Designing a nanobody against an HPt domain

A phenylalanine set among glutamates on a helix marks this site on the target, an HPt domain-containing protein from Rhodobacterales. The binder is a nanobody of 123 residues, numbered sequentially rather than by an antibody scheme. All structures and outcomes here are computed predictions, and experiments might disagree.

Target sequence: MSDPTIQITARNSALVDTTAVMGLERSLGTVRCREYVEETIFQITEKLAKLEGALGREDLKSAHDYTVSLIGLSARIGLIRMGMVASDLIEVLGQEDLTAAHAVGSRLIRLGEESLFSLVRLGGDGV

Starting binder: EVQLVESGGGLVQPGRSLTLSCAASGFISDTDFMGWYRQAPGKQRELVAAIINGLPLYADSVKGRFTISRDNAKNSIYLQMNSLRPEDTALYYCAKAREPGGPLSKDSDYLYWGQGTQVTVSS

Computed backbone of the complex, before any changes:
């Protein structure tokens, strides 16, 4: 049983690494950066929905593929904790532990929502 | 150019419910970033809820009590507010992202705003 992977807490990690987005902005310019980040957010929302559906069907192969995508997408825009929990889900899916997959998958989906809200809030803070 | 008109605010007692509506003058789609912000007296405007590609996102202070939804046929978004508390008292604004710039803009010039609807929760 992989208790450490199930019990990994992202509470002490930043939801968003702002230096990643700032680096993108410096290299792409403001407009291109916003387009890149917005498209990445869009893809994350699609993969979270597909992951939720795959877990609901107990289709672990599809859940694995969607989770691999989420690791890459989260890395693009600095969603550190989301990426960490997505990596934990990959390990759990490889063990074919359905109960753990549902638990970690639900946590990933909620953390994805929290991470996206935090990212949106950072763009709108101080309005 | 998009115009946003909020409605549904009012004075209610704690524990009651309200539904806010936001009608857009232009076409809206599932890919548009839209959301609700609020501003209490003496505080900065803060994001309350957003909907992105059908995914609702919420501030911790309202999660479980508020529900954002979108009806593209009516070019509208809604905020169902249940179990209202005095700290929810604020001017509520509907917002839509201008393209590009979306919800990541630090500058309000990258968002279209409505004029706001007042929600007051008081005994």
């Amino acid at each position: 049983m992989s208790d450490p992977t199930i019990q990994i807490t992202a509470r002490n990690s930043a939801l968003v690494d702002t230096t990643a987005v700032m680096g993108l902005e410096r290299s792409l310019g403001t407009v291109r950066c916003r387009e890149y980040v917005e498209e990445t957010i869009f893809q994350i929302t699609e993969k979270l929905a597909k992951l939720e559906g795959a877990l609901g069907r107990e289709d672990l192969k599809s859940a694995h593929d969607y989770t691999v995508s989420l690791i890459g997408l989260s890395a693009r825009i600095g969603l550190i904790r989301m990426g960490m929990v997505a990596s934990d889900l990959i390990e759990v899916l490889g063990q074919e532990d359905l109960t753990a997959a549902h638990a970690v998958g639900s946590r990933l989906i909620r953390l994805g929502e929290e991470s996206l809200f935090s990212l949106v809030r950072l763009g709108g803070d101080g309005v | 150019e998009v115009q946003l008109v909020e409605s549904g605010g009012g004075l209610v007692q704690p524990g009651r419910s309200l539904t806010l509506s936001c009608a857009a003058s232009g076409f809206i789609s599932d890919t548009d970033f839209m959301g609700w912000y609020r501003q209490a007296p003496g505080k900065q405007r803060e994001l309350v809820a957003a909907i992105i590609n059908g995914l609702p996102l919420y501030a911790d202070s309202v999660k479980g009590r508020f529900t954002i939804s979108r009806d593209n046929a009516k070019n509208s978004i809604y905020l169902q507010m249940n179990s209202l508390r005095p700290e929810d008292t604020a001017l509520y604004y509907c917002a839509k992202a201008r393209e590009p710039g979306g919800p990541l803009s630090k500058d309000s010039d990258y968002l279209y705003w409505g004029q706001g609807t007042q929600v007051t929760v008081s005994s």

Initially, the binder's CDR1 meets that phenylalanine, F42, while CDR2 spans two target helices, from I41, F42 and T45 across to E113, L116 and F117. CDR3 reaches target R34, V37, L119 and G123. Each candidate is built from and compared with the working design, the best so far. All mutations are in the binder.

1. If I52V and P103F are adopted, are they worth keeping? Yes, predicted binding improves, and both enter the working design. In CDR3, proline only grazes the target, whereas phenylalanine lies against its E38, I41, F42 and V120. In CDR2, residue 52 shifts from target I41 to F42. The ring plausibly fills underused, largely hydrophobic space, though neither mutation is tested alone.

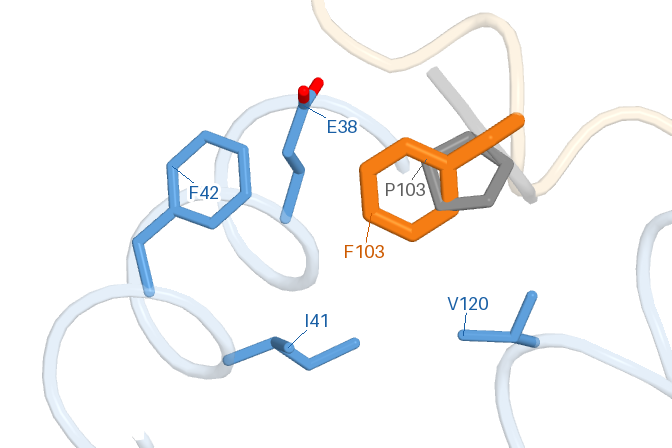
P103F beside target E38, I41, F42 and V120, with the old side chain gray, the new one orange and target residues blue. These views use one predicted model apiece and draw its polar contacts as dashes; the text goes by what most predictions agree on, which may be fewer bonds.

2. Is binding tighter, looser or the same with N53S and G101D? Far looser, by prediction, with no reliable placement of the binder. N53 in CDR2 normally hydrogen-bonds to target T45 and the F42 backbone, while the backbone of G101 in CDR3 bonds to target R34 and E38. Serine may fall short of its partners, and aspartate may repel E38.

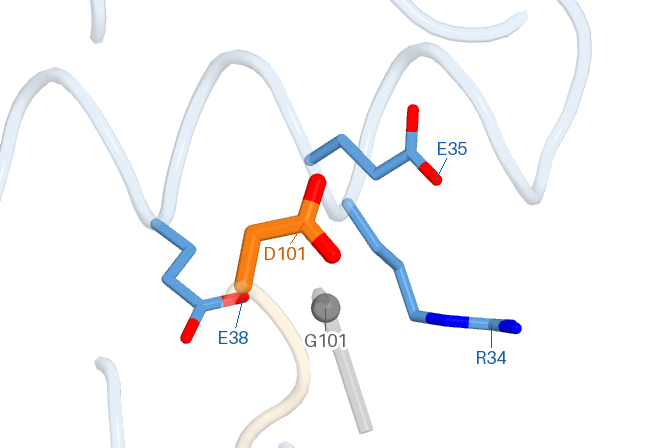
G101D overlaid on the earlier pose, near target R34, E35 and E38.

3. Could G101E and L104E weaken the interaction? Yes, a large loss is predicted, and the binding arrangement becomes uncertain. In the working design, L104 of CDR3 rests against target R34, V37, E38 and I41. The pair sacrifices a hydrophobic side chain and would bring two negative charges near E38, a likely mismatch.

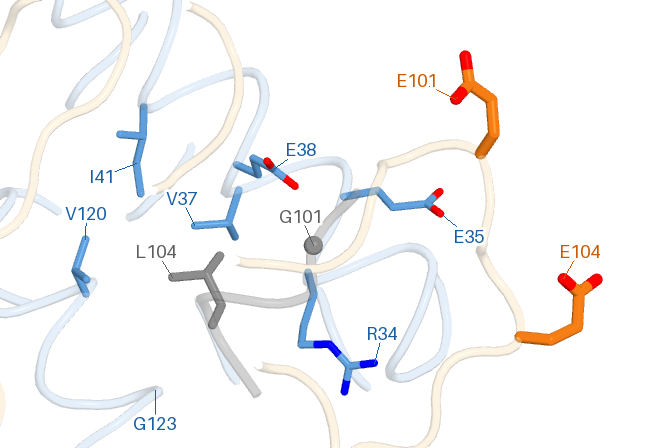
L104E and G101E overlaid on the earlier pose, near target R34, V37, E38 and I41.

4. Does the V52I, N53Y candidate bind more tightly than the working design? No, modelled binding is much weaker, with no dependable complex. The starting binder accommodates isoleucine at 52, so suspicion falls mainly on tyrosine, which may be too bulky to reproduce asparagine's hydrogen bonds to target F42 and T45.

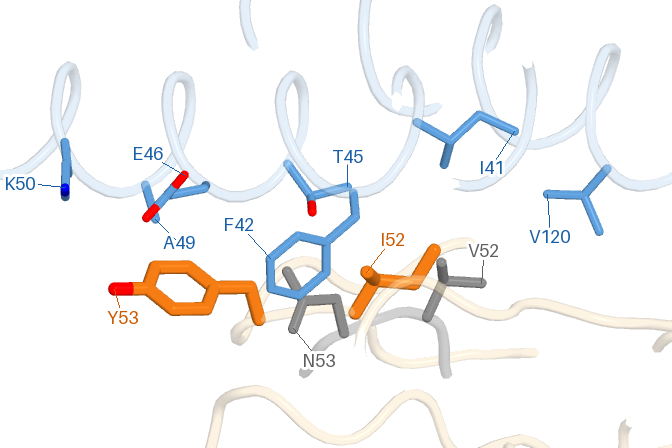
N53Y and V52I beside target I41, F42, T45 and E46.

5. Were the binder to carry L57F and A59Y, how would it fare? Far worse, according to the prediction, which cannot place it convincingly. These CDR2 positions face one target helix, L57 touching its E113, L116 and F117, and A59 its F117. Two aromatic rings may crowd a surface that smaller side chains already cover.

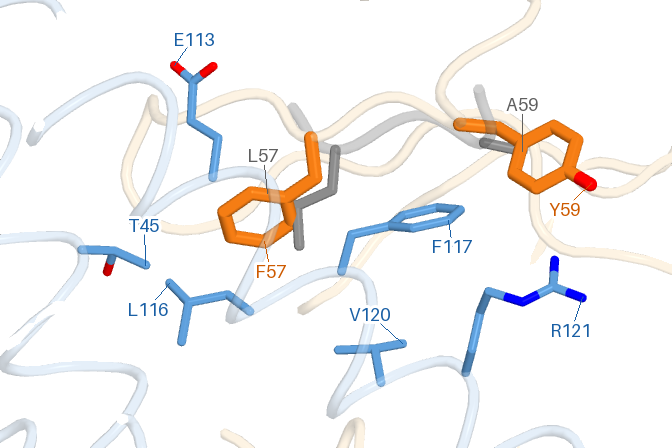
L57F and A59Y beside target E113, L116 and F117.

6. What verdict do P100K and F103T earn? Unfavourable: computed binding drops sharply, and no clear pose emerges. P100 in CDR3 only skims target E35 and E38, so lysine might seem a good match for their charge. However, threonine probably cannot cover the patch beneath F103, and losing proline may also loosen the loop.

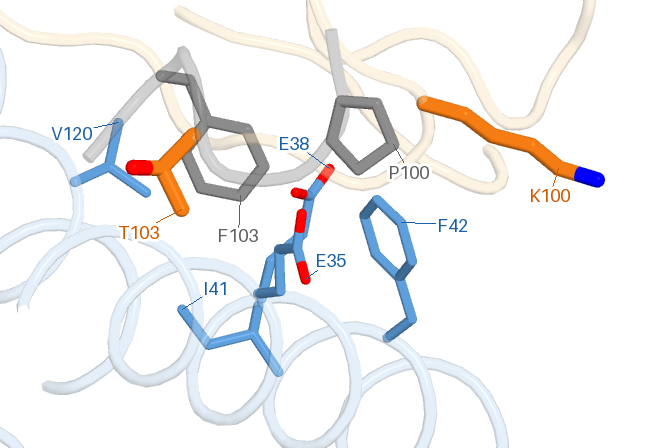
F103T and P100K overlaid on the earlier pose, near target E35, E38, I41, F42 and V120.

7. If K106R and D107S are adopted, are they worth keeping? Yes, modelled binding improves, and both CDR3 mutations carry forward. Lysine leans on target G123, whereas arginine forms a backbone-to-backbone hydrogen bond with it. Serine brushes G123 where aspartate has no lasting contact, and framework Q44 loses touch with target G126. Removing a negative charge near an acidic target may help, but these small contact changes leave the cause open.

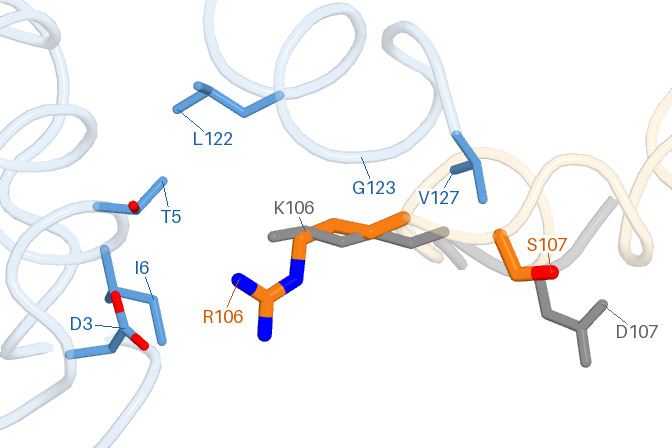
K106R and D107S beside target D3, G123 and V127.

8. Do L55N and G101E make binding tighter, looser or the same? Much looser in the model, with no trustworthy pose. L55 in CDR2 sits against target T45 and E113, where polar asparagine may be costlier to bury. Glutamate at 101 again puts an acid beside target E38, the glycine backbone's partner.

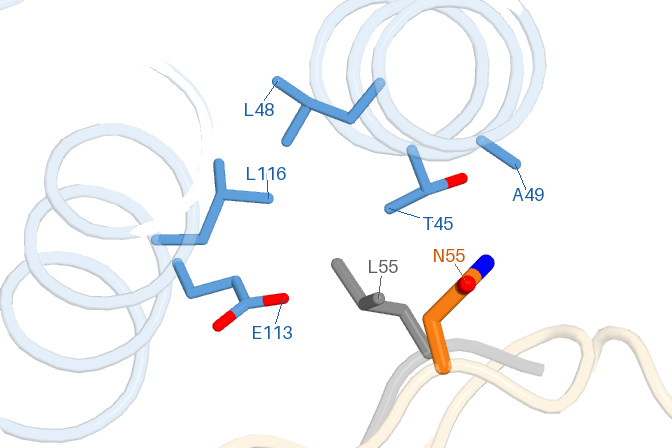
L55N overlaid on the earlier pose, near target T45, L48 and E113.

9. Could L55A and D109E weaken the interaction? Yes, it is predicted to weaken greatly, leaving the binder's position unresolved. D109 in CDR3 has no consistent target contact, so the simpler inference is that alanine cannot span target T45 and E113 as leucine does. An indirect effect from 109 remains possible.

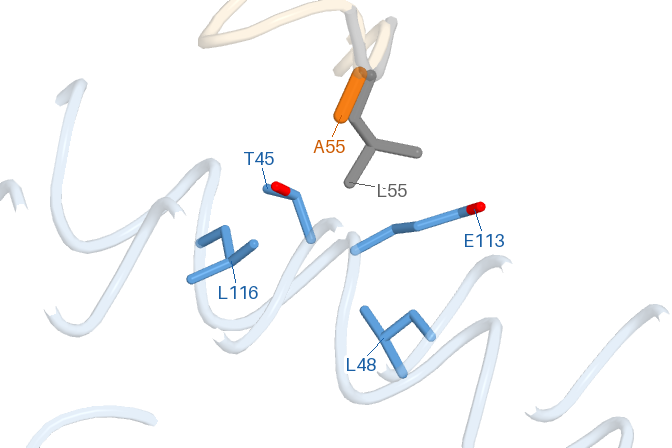
L55A overlaid on the earlier pose, near target T45, L48, E113 and L116.

10. Does the F103P, R106N candidate bind more tightly? No, expected binding is far weaker, and no credible complex results. Restoring proline removes the ring that covers target E38, I41, F42 and V120, a probable cost. R106 bonds to target G123 through its backbone, which asparagine could also do in principle, so that mutation's share is unclear.

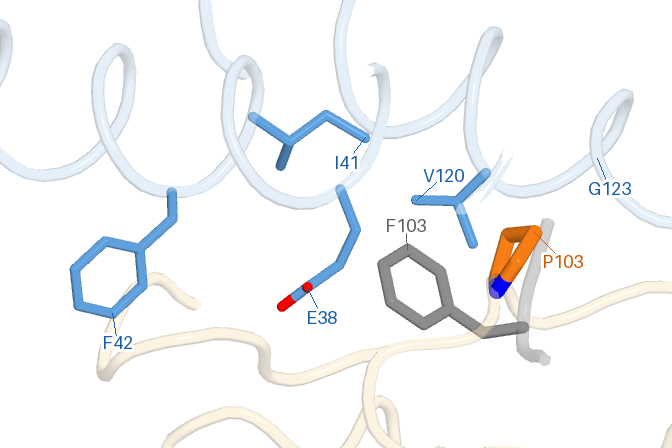
F103P beside target E38, I41, F42 and V120.

11. Were the binder to carry V52L and L57K, how would it compare with the working design? It is predicted to fare much worse, without a settled pose. Lysine could pair with target E113, but it also brings charge to the hydrophobic L116 and F117 that L57 covers. The larger leucine at 52 may additionally crowd target F42.

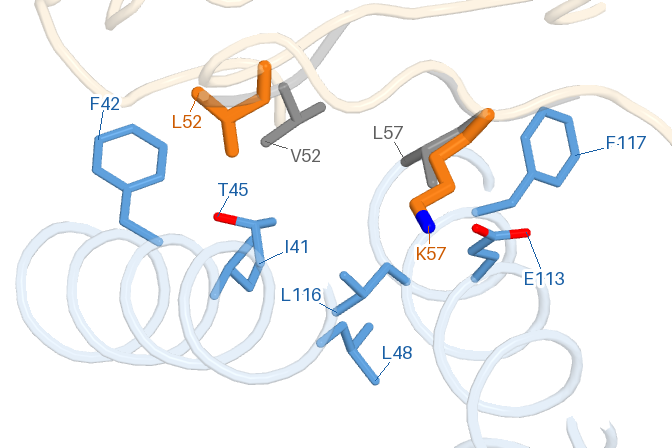
L57K and V52L overlaid on the earlier pose, near target F42, E113, L116 and F117.

12. What is the verdict on N53F and F103I? Unfavourable: predicted binding falls steeply, and the geometry is unreliable. A phenylalanine side chain cannot make N53's hydrogen bonds to target F42 and T45, and branched isoleucine may fit poorly where F103's flat ring lies. Hydrophobicity alone seems insufficient.

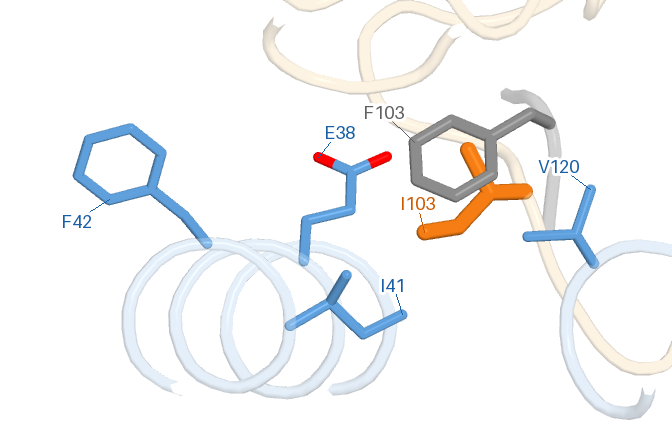
F103I beside target E38, I41, F42 and V120.

13. If N53G and G101H are adopted, are they worth keeping? No, computed binding declines greatly. Glycine at 53 loses the hydrogen bonds to target F42 and T45 and hardly reaches either. Histidine rests on target E38 in place of G101's backbone bond, while binder residues 102 to 104 gain backbone bonds to E38. Those gains apparently fail to offset the losses.

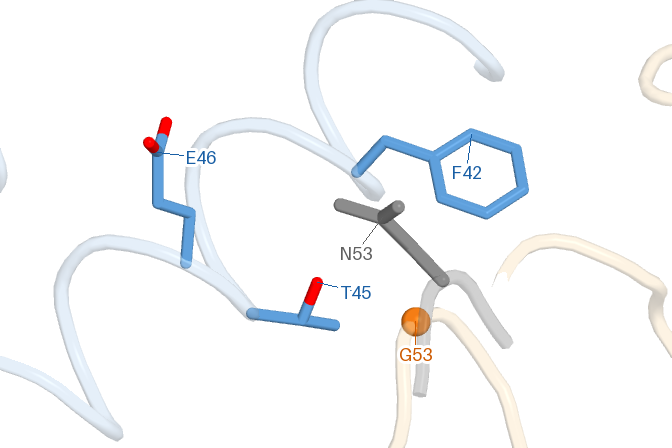
N53G beside target F42, T45 and E46.

14. Is binding tighter, looser or the same with T31R and A97P? Tighter, by prediction, and both join the working design. Threonine in CDR1 only grazes target F42, whereas arginine lies against it and forms salt bridges with the flanking E39 and E46. This match of length and charge is the likeliest explanation, despite binder L104 losing contact with target I41. Residue 97 makes no stable target contact either way, though proline could help by shaping CDR3.

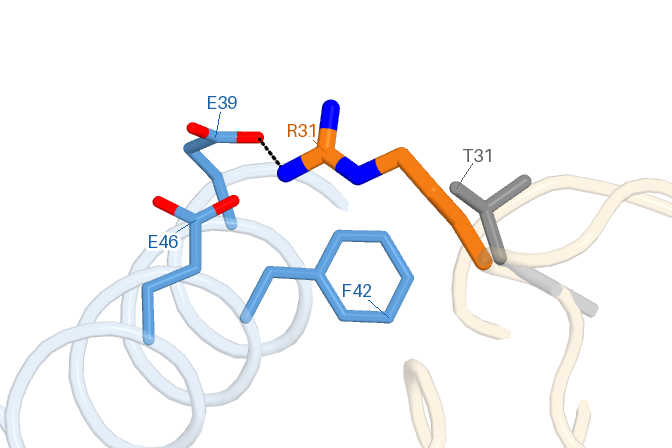
T31R beside target E39, F42 and E46.

15. Could F103L and R106N weaken the interaction? Yes, modelled binding is weaker. Leucine keeps the contacts with target E38, I41 and V120, and its backbone adds hydrogen bonds to E38, R121 and L122. Asparagine bonds to the backbone of target Q7, but loses arginine's packing there and its bond to G123. The smaller side chain at 103, the lost bond or both may outweigh the additions.

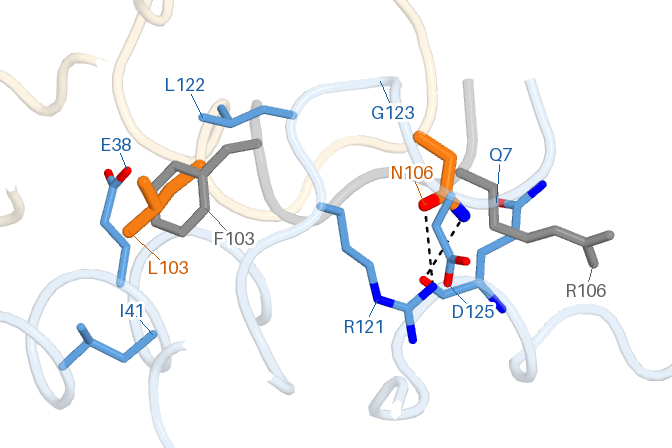
F103L and R106N beside target Q7, E38, I41, R121, L122 and G123.

16. Does the N53T, G101Q candidate bind more tightly? No, predicted binding is far weaker. Threonine still touches target F42 but makes neither of asparagine's hydrogen bonds. Glutamine merely skirts target R34 and E38, losing glycine's backbone bond to E38, although binder F103 gains one. Polarity without the matching geometry appears to be a poor substitute.

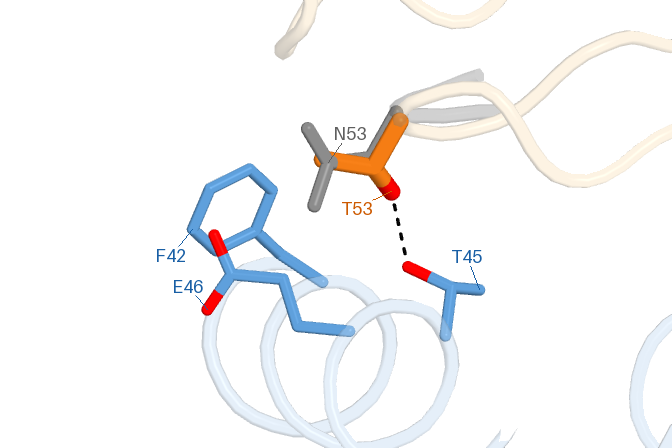
N53T beside target F42, T45 and E46.

17. Were the binder to carry L57N and S107L, how would it fare? Far worse in the model, and it docks differently. Residue 57 leaves target E113, L116 and F117 for F42, while residue 107 moves from the fringes of target D3 and V127 onto E113. Removing one leucine and adding another elsewhere may encourage this poorer arrangement.

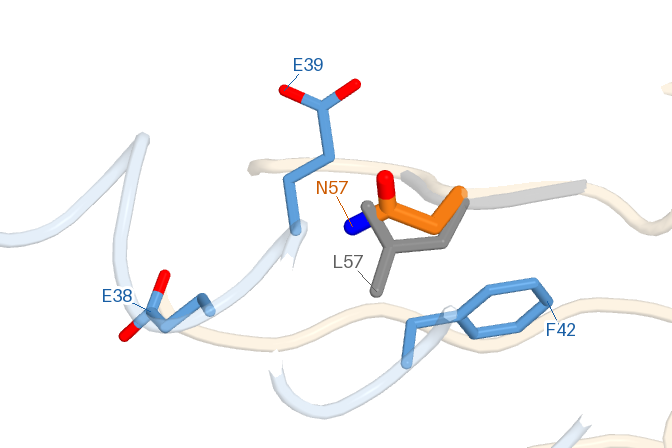
L57N near target E38, E39 and F42, with the old binder overlaid on the new pose.

The best design is candidate 14, which carries T31R, I52V, A97P, P103F, K106R and D107S. It is predicted to bind far better than the start, with a confidently modelled interface.

Final binder: EVQLVESGGGLVQPGRSLTLSCAASGFISDRDFMGWYRQAPGKQRELVAAIVNGLPLYADSVKGRFTISRDNAKNSIYLQMNSLRPEDTALYYCAKPREPGGFLSRSSDYLYWGQGTQVTVSS

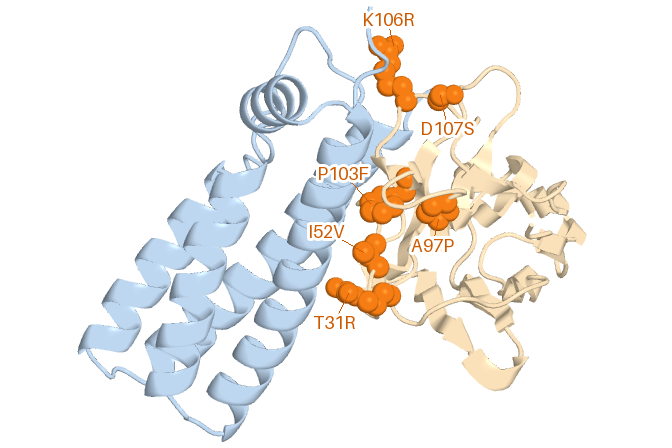
The final complex, with the target pale blue, the binder pale orange and side chains that differ from the start as orange spheres.

The predictions favour a binder that covers the hydrophobic surface of both helices and meets the polar groups around it. On the binder, that means an aromatic ring at 103 over target I41 and V120, compact valine at 52, leucines at 55, 57 and 104, and small alanine at 59. They also favour arginine at 31 between target E39 and E46, asparagine at 53 for its bonds to target F42 and T45, and glycine at 101 beside target E38. Arginine at 106, accompanied by serine at 107, supplies a backbone bond to target G123.

Because mutations come in pairs, each preference is an inference. With that caution, the predictions argue against acidic side chains near target E38, polar or shortened replacements for the interface leucines, added bulk at binder positions 57 and 59, and giving up the binder's N53 or F103.